Substitutions in a nanobody against a PDZ domain-containing protein

The starting design is a 122-residue nanobody that sits against a helix and neighbouring loops of its target, a PDZ domain-containing protein from Clupeocephala. All structures here are models, and every verdict on binding is a prediction drawn from them rather than a measurement.

Target: MSKVIQKKNHWTTKVNECAVLKDARGDLNVQLLGGAENGEFAYIGQVNDGVVVYKNGKLTEGALILEVENLPISGLPLYDVQTVIKNCSGPIRLRTVRQGKR

Starting nanobody: EVQLQASGGGFVQPGGSLRLSCAASGATLSKYSNGWFRQAPGKEREFVSAILPLSGDIHYYADSVKGRFTISRDNSKNTVYLQMNSLRAEDTATYYCAWGPPGTLRGNYDYWGQGTQVTVSS

Backbone model:
């Protein structure tokens, strides 16, 4: 017998949604780090605030990436996440969650 | 040259099931994202489902079909399927299959098949 216990409240209270636009070169100007090949969830690295263009919301450095365009990406290698983002057009919706407090 | 042929449409009662097929020639389907789209008369074409050949097959669904439709691939037949269960009147549309680069979700599909009609009577 096993019972799955979800820590739903911790994640849902910190979920952030945003939509980010690619620049004219196709770049989001957002660093992606981690990924399953590194034993990590994918997460947001540096965000070039002077260059990044948002349709809505804002990204936070260090946040875990939960979904890209409603695709759950937890457990994927970073390369797969980058490939999905590369092939998206228009504003790209990201759901993220801050790691722990703050 | 990649060519896609969608088939398996038909007339079905609400609550019924259909399986659509998308057979390909000219390319190996497992190297592409394979997508299903639909268009009802007077409406814009909308995304239904995709299967992406990343580090494993990733199945992706529009919210309106989650839990009712299942996308799958048979590499030996170079064919993608869309199993449609619990069909509703709003699923009535011409269904199209399409292929694009690996990682393609809802847009930027390069190759499109001719459509197959699905009609769900109410």
């Amino acid at each position: 017998m096993s019972k799955v216990i979800q820590k739903k409240n911790h994640w849902t209270t910190k979920v952030n949604e945003c939509a980010v636009l690619k620049d004219a070169r196709g770049d989001l100007n957002v660093q992606l780090l981690g990924g399953a090949e590194n034993g990590e969830f994918a997460y947001i690295g540096q965000v070039n605030d002077g260059v990044v263009v948002y349709k809505n919301g804002k990204l936070t450095e260090g946040a875990l990436i939960l979904e890209v365009e409603n695709l759950p990406i937890s457990g994927l290698p970073l390369y797969d996440v980058q490939t999905v983002i590369k092939n998206c057009s228009g504003p790209i919706r990201l759901r993220t969650v801050r790691q722990g407090k703050r | 040259e990649v060519q896609l042929q969608a088939s398996g449409g038909g007339f079905v009662q609400p609550g019924g099931s259909l399986r659509l097929s998308c057979a390909a020639s000219g390319a190996t389907l497992s190297k592409y994202s394979n997508g299903w789209f639909r268009q009802a008369p007077g409406k814009e074409r909308e995304f239904v489902s995709a299967i992406l050949p990343l580090s494993g097959d990733i199945h992706y669904y529009a919210d309106s079909v989650k839990g009712r439709f299942t996308i799958s691939r048979d590499n030996s037949k170079n064919t993608v399927y869309l199993q449609m269960n619990s069909l509703r009147a709003e699923d009535t549309a011409t269904y199209y299959c399409a292929w694009g680069p690996p990682g393609t979700l809802r847009g930027n599909y390069d190759y499109w098949g001719q459509g197959t009609q699905v009609t769900v009577s109410s």

Numbering is sequential along each chain, with no antibody scheme. In CDR2, Leu54 rests on the target's helical Asp80 and Thr83, Ser55 hydrogen bonds to Asp80 and lies against Pro77, and Ile58 covers the target's Leu71. Framework Tyr60 lies along the target loop from Glu69 to Leu71, bonding to the Glu69 backbone. In CDR3, Leu105 sits on the target's Val84, while Pro102 and Asn108 hydrogen bond to its Asn87. This design is the current lead, against which each mutant is judged until one replaces it.

The first mutant is G103A, at a CDR3 glycine that skims the target's Thr83, Val84 and Asn87. Predicted affinity is far lower, and no reliable pose emerges. There may be little room beside the helix, or the loop may need a backbone shape that glycine adopts most easily.

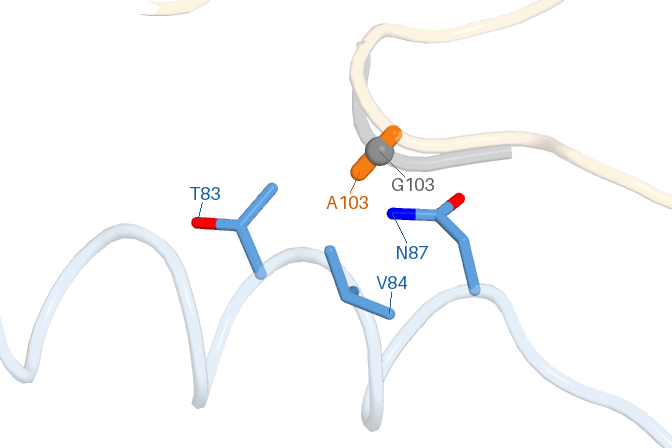
G103A laid onto the earlier pose near target Thr83, Val84 and Asn87, with the old side chain gray, the new one orange and target residues blue. Only one of the repeated predictions is pictured each time, with dashes for its possible hydrogen bonds; the text counts only contacts that most of the models share.

P101L+L105F changes a proline that grazes the target's Asn87 and the leucine seated on its Val84. Computed binding goes down sharply, with no dependable placement. Either a loosened loop or an ill-fitting ring could be responsible.

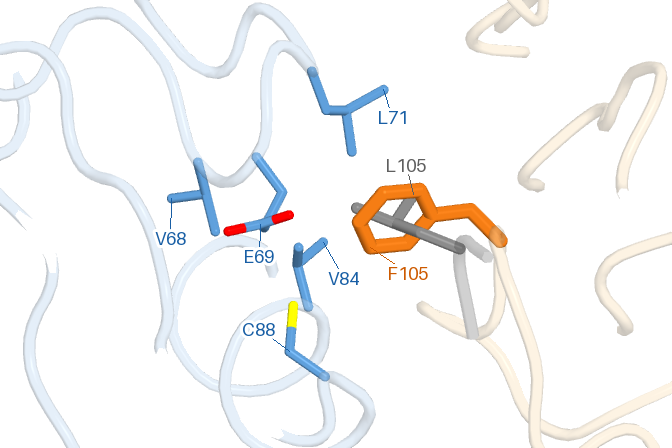
L105F with target Glu69, Leu71, Val84 and Cys88.

S55G+L105I removes the hydroxyl that bonds to the target's Asp80 and reshapes the side chain on its Val84. The mutant underperforms badly in silico and cannot be positioned with confidence. Losing the hydrogen bond is a plausible cost, though isoleucine's branch near the backbone may also fit poorly.

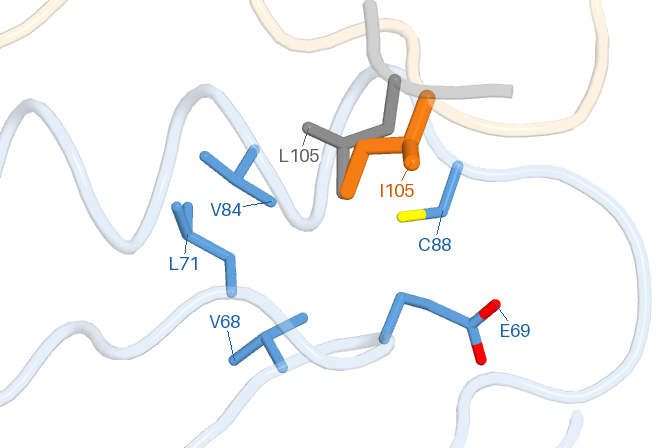
L105I beside target Leu71, Val84 and Cys88.

In R106I+G107R, the original residues only brush the target, at Glu69 and Asn87 respectively. Predicted binding is much weaker, and the pose is uncertain. Such light contacts do not explain the drop.

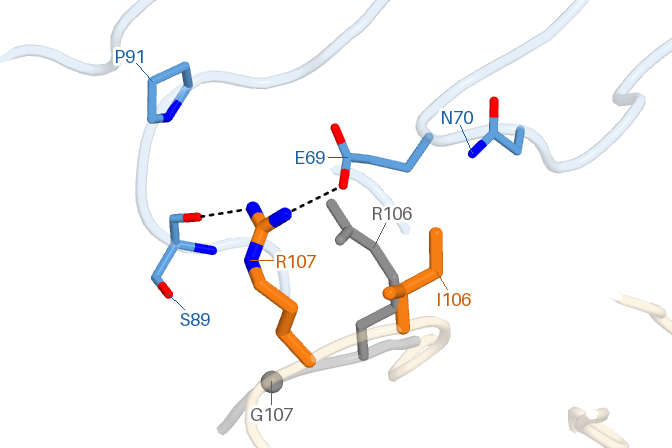
R106I and G107R near target Glu69, Asn70 and Ser89.

I58T+P101H+L105I+G107F alters the nonpolar contacts with the target's Leu71 and Val84, along with residues that skirt its Asn87. Computed binding falls steeply, leaving no credible complex. Less hydrophobic coverage may contribute, but no single substitution can be blamed.

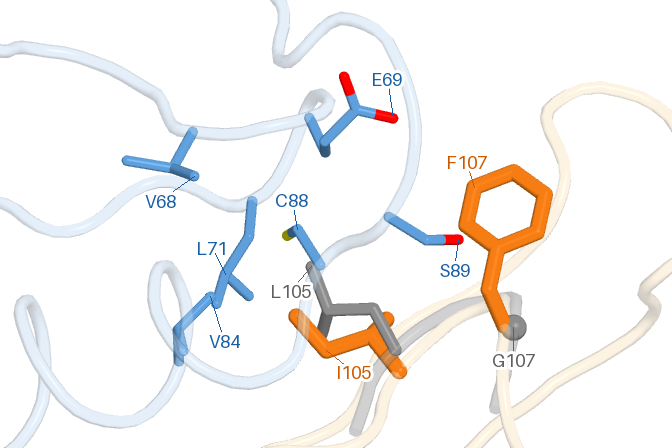
L105I and G107F laid onto the earlier pose, with target Leu71, Val84, Cys88 and Ser89.

Next is L52I+S55N+T104G+L105V. Leu52 and Thr104 lightly touch the target's Val84 and Asn87, while Ser55 and Leu105 engage its Asp80 and Val84 more firmly. Predicted affinity is far lower, without a trustworthy pose. Asparagine may be too long for serine's bonding geometry and valine too short for leucine's reach, though neither is tested alone.

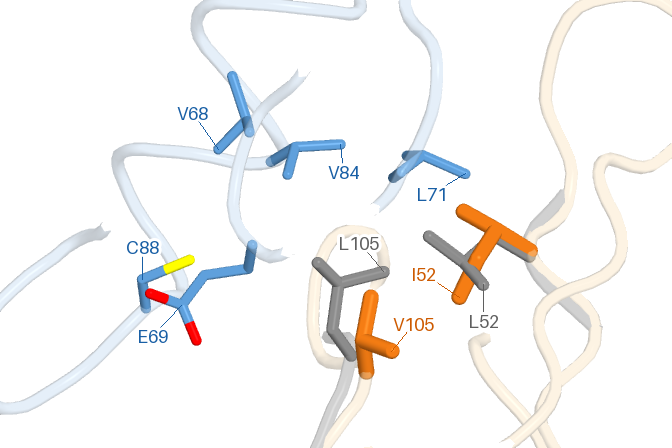
L52I and L105V laid onto the earlier pose, near target Leu71 and Val84.

G103R puts a long, charged side chain on the glycine beside the target's Thr83, Val84 and Asn87. It underperforms in silico. The nanobody adopts a different pose, with Arg103 bonding to the backbone of the target's Pro72 and Ser74 and lying against Pro72 and Leu76. Together with the alanine result, this suggests that the original arrangement accommodates a side chain here poorly.

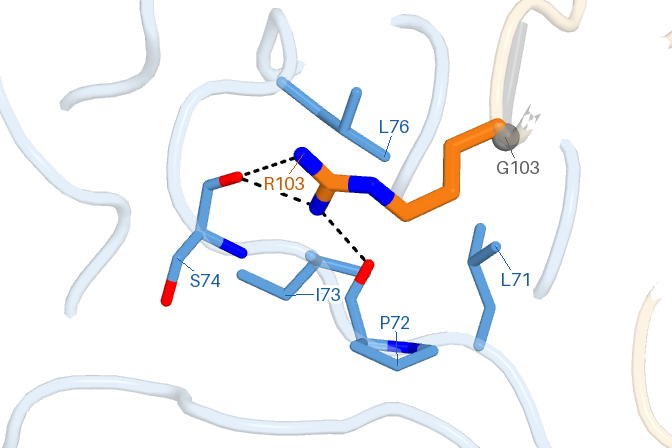
G103R with target Pro72, Ser74 and Leu76, the old binder laid onto the new pose.

I58T+T104S replaces the isoleucine covering the target's Leu71 and trims the threonine near its Asn87. Predicted binding is far weaker, and the model finds no convincing pose. A smaller, polar residue against Leu71 is the natural suspect, although the pair does not isolate it.

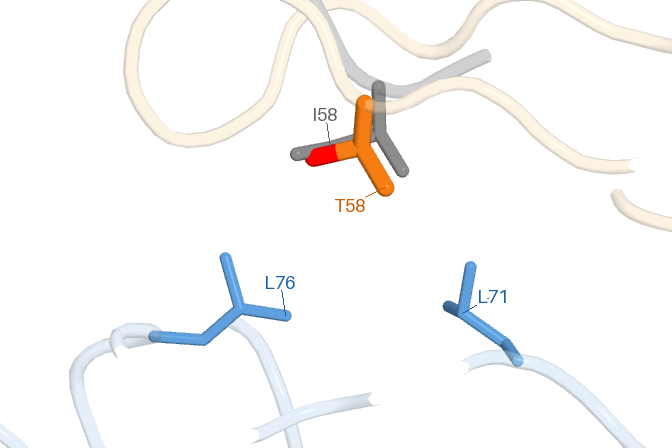
I58T next to target Leu71 and Leu76.

P102R+G107E introduces charges at a proline whose backbone bonds to the target's Asn87 and a glycine that grazes the same residue. Computed binding goes up, and this mutant becomes the current lead. Arg102 keeps the backbone bond and forms a salt bridge with the target's Asp80. Glu107 lies against the target's Ser89 and bonds to its backbone, and the nanobody's Asn108 also bonds to Ser89, while Leu54 loses its contact with Thr83. The wider polar network probably helps, but either substitution could be carrying the gain.

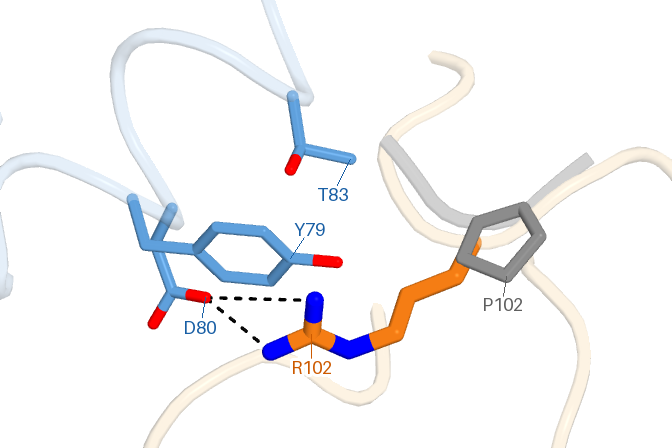
P102R with target Tyr79, Asp80 and Thr83.

L105Y+E107L changes the leucine now resting on the target's Glu69 and Val84, and the glutamate bonded to its Ser89. The mutant underperforms the current lead by a wide margin in silico, with no reliable pose. A leucine side chain cannot accept glutamate's hydrogen bond, and tyrosine may be too bulky at 105.

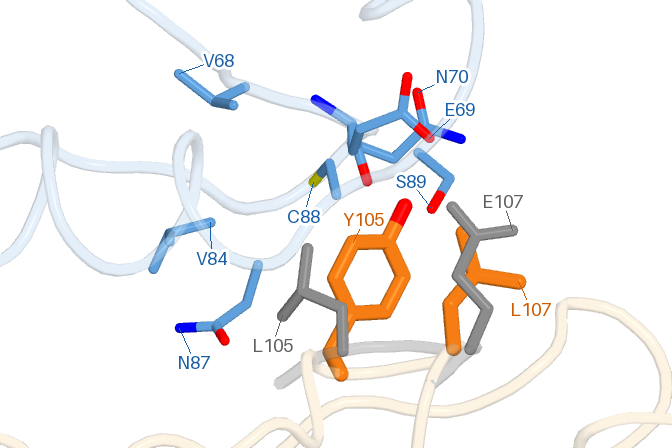
L105Y and E107L laid onto the earlier pose, with target Glu69, Val84 and Ser89.

T104S, by itself, removes a methyl group from a residue at the fringe of the target's Asn87. Predicted affinity is higher, so the serine joins the current lead. Its own contact remains marginal, but its neighbours rearrange. Glu107 gains contact with the target's Cys88, Asn108 trades its bonds to Ser89 and the Asn87 backbone for one to the Asn87 side chain, and Arg102 loses its backbone bond to Asn87. The benefit may come from how the loop settles. It also points to I58T as the liability in the earlier pair, albeit on a different background.

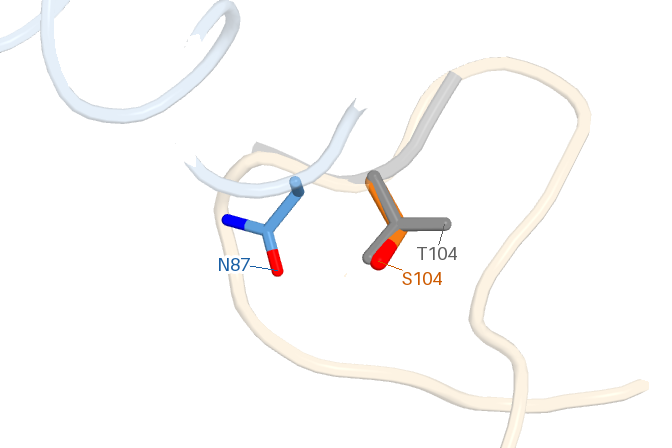
T104S beside target Asn87.

L52F enlarges a CDR2 residue that just reaches the target's Val84. Computed binding drops a long way. The ring only brushes the target's Leu71, and although Arg102 regains its bond to Asn87, Ser55 comes off the target's Pro77 and Ile58 off its Leu76. The extra bulk seems to unsettle CDR2 while adding little contact of its own.

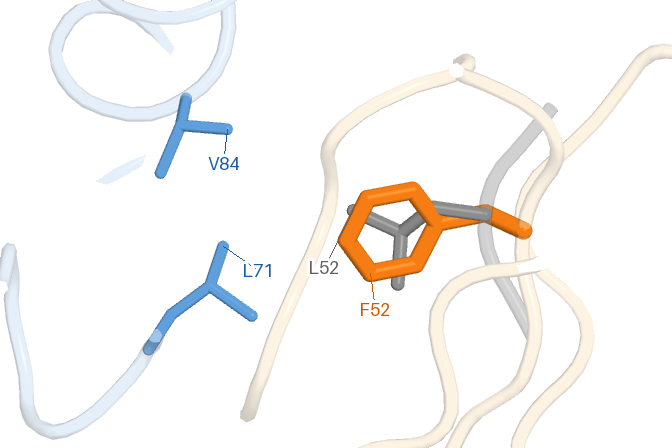
L52F with target Leu71 and Val84.

L52I+L105Y alters the same lightly engaged leucine along with the one on the target's Glu69 and Val84. Predicted binding is much weaker. Tyr105 bonds to Glu69 and spreads over the target's Leu71, Val84 and Cys88, Ile52 grazes Leu71, and Tyr60 picks up the target's Asn70. However, Ile58 loses its hold on Leu71 and Leu76. The new contacts may come at the expense of a better-fitting one.

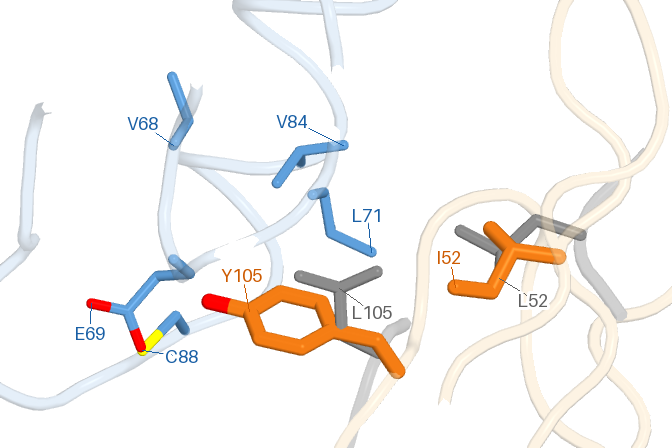
L52I and L105Y among target Glu69, Leu71, Val84 and Cys88.

In N34T+G56R+N108K+D110E, only Asn108 starts with a steady target contact, its hydrogen bond to Asn87. The mutant outperforms the current lead in silico and takes its place. Lys108 now lies against Asn87, Arg56 skims the target's Ser74, Gly75, Leu76 and Asp80, and Thr34 and Glu110 make no lasting contact. Leu54 returns to the target's Thr83, while Arg102 loses its salt bridge to Asp80, so that bridge appears dispensable here. These shifts do not reveal which substitution helps.

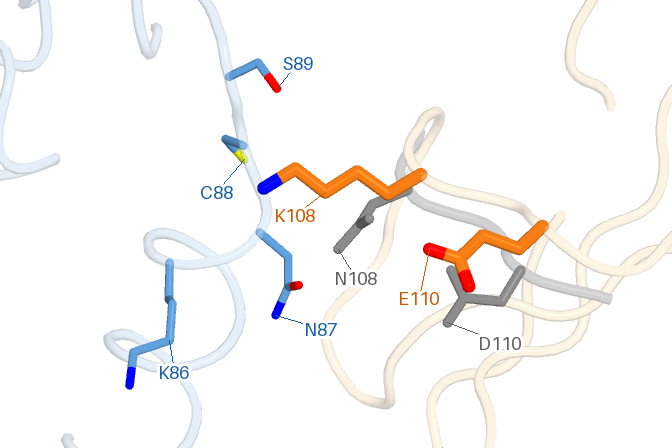
N108K and D110E near target Lys86, Asn87 and Ser89.

G103A+L105R changes the glycine facing the target helix and the leucine on its Glu69 and Val84. Predicted affinity is far lower. Ala103 presses against Thr83, Val84 and Asn87, while Arg105 leaves Val84, lies along Leu71 and forms a salt bridge with Glu69. Leu52, Arg56 and Ile58 gain contacts along the target loop from Leu71 to Ser74, but Leu54 loses Thr83, Tyr60 its bond to Glu69, and Glu107 its contact with Cys88. The interface seems to shift unfavorably, and since G103A did poorly alone, the arginine need not be the cause.

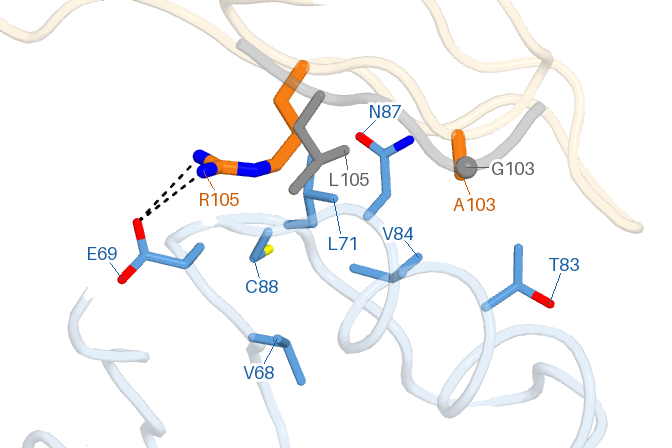
G103A and L105R with target Glu69, Thr83, Val84 and Asn87.

L54K places a positive charge on the residue lying over the target's Asp80 and Thr83. Computed binding goes down heavily. Lys54 does form a salt bridge with Asp80, but it leaves Thr83, and neighbouring Ser55 loses its hydrogen bonds to Asp80 and its contact with the target's Pro77. An exposed ion pair is probably a poor exchange for that close-fitting arrangement.

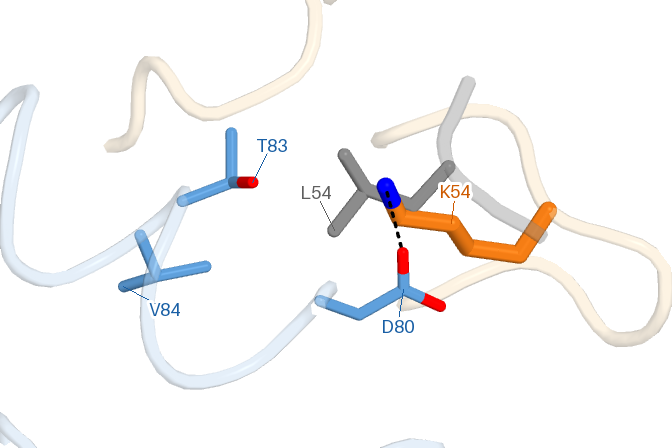
L54K with target Asp80, Thr83 and Val84.

The best design overall carries N34T+G56R+P102R+T104S+G107E+N108K+D110E. Its interface is confidently modelled, and its predicted binding is far stronger than the starting design's.

Final nanobody: EVQLQASGGGFVQPGGSLRLSCAASGATLSKYSTGWFRQAPGKEREFVSAILPLSRDIHYYADSVKGRFTISRDNSKNTVYLQMNSLRAEDTATYYCAWGPRGSLREKYEYWGQGTQVTVSS

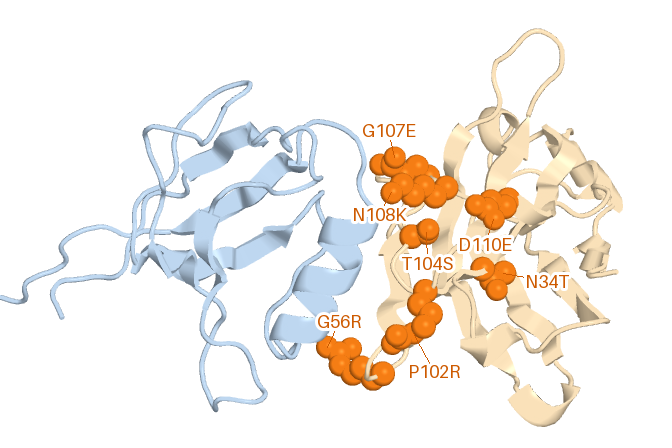
The final complex, with the target pale blue, the nanobody pale orange and side chains that differ from the start as orange spheres.

For this target, the predictions favor a close aliphatic fit bordered by hydrogen bonds. That means binder Leu54 on target Asp80 and Thr83, Ile58 on Leu71 and Leu76, and Leu105 on Glu69 and Val84. Every mutant replacing Leu105 fares much worse, though each also carries another substitution. On the polar side, the favored design has small Ser55 bonding to the target's Asp80, Tyr60 bonding to the Glu69 backbone, acidic Glu107 bonding to Ser89 beside Cys88, and Lys108 lying along Asn87. Within CDR3, the models prefer glycine at 103 and serine over threonine at 104. They discourage an aromatic ring at binder position 52, lysine at 54 and probably a polar residue at 58, along with any new contact that displaces the existing ones around the target's Asp80 and Leu71.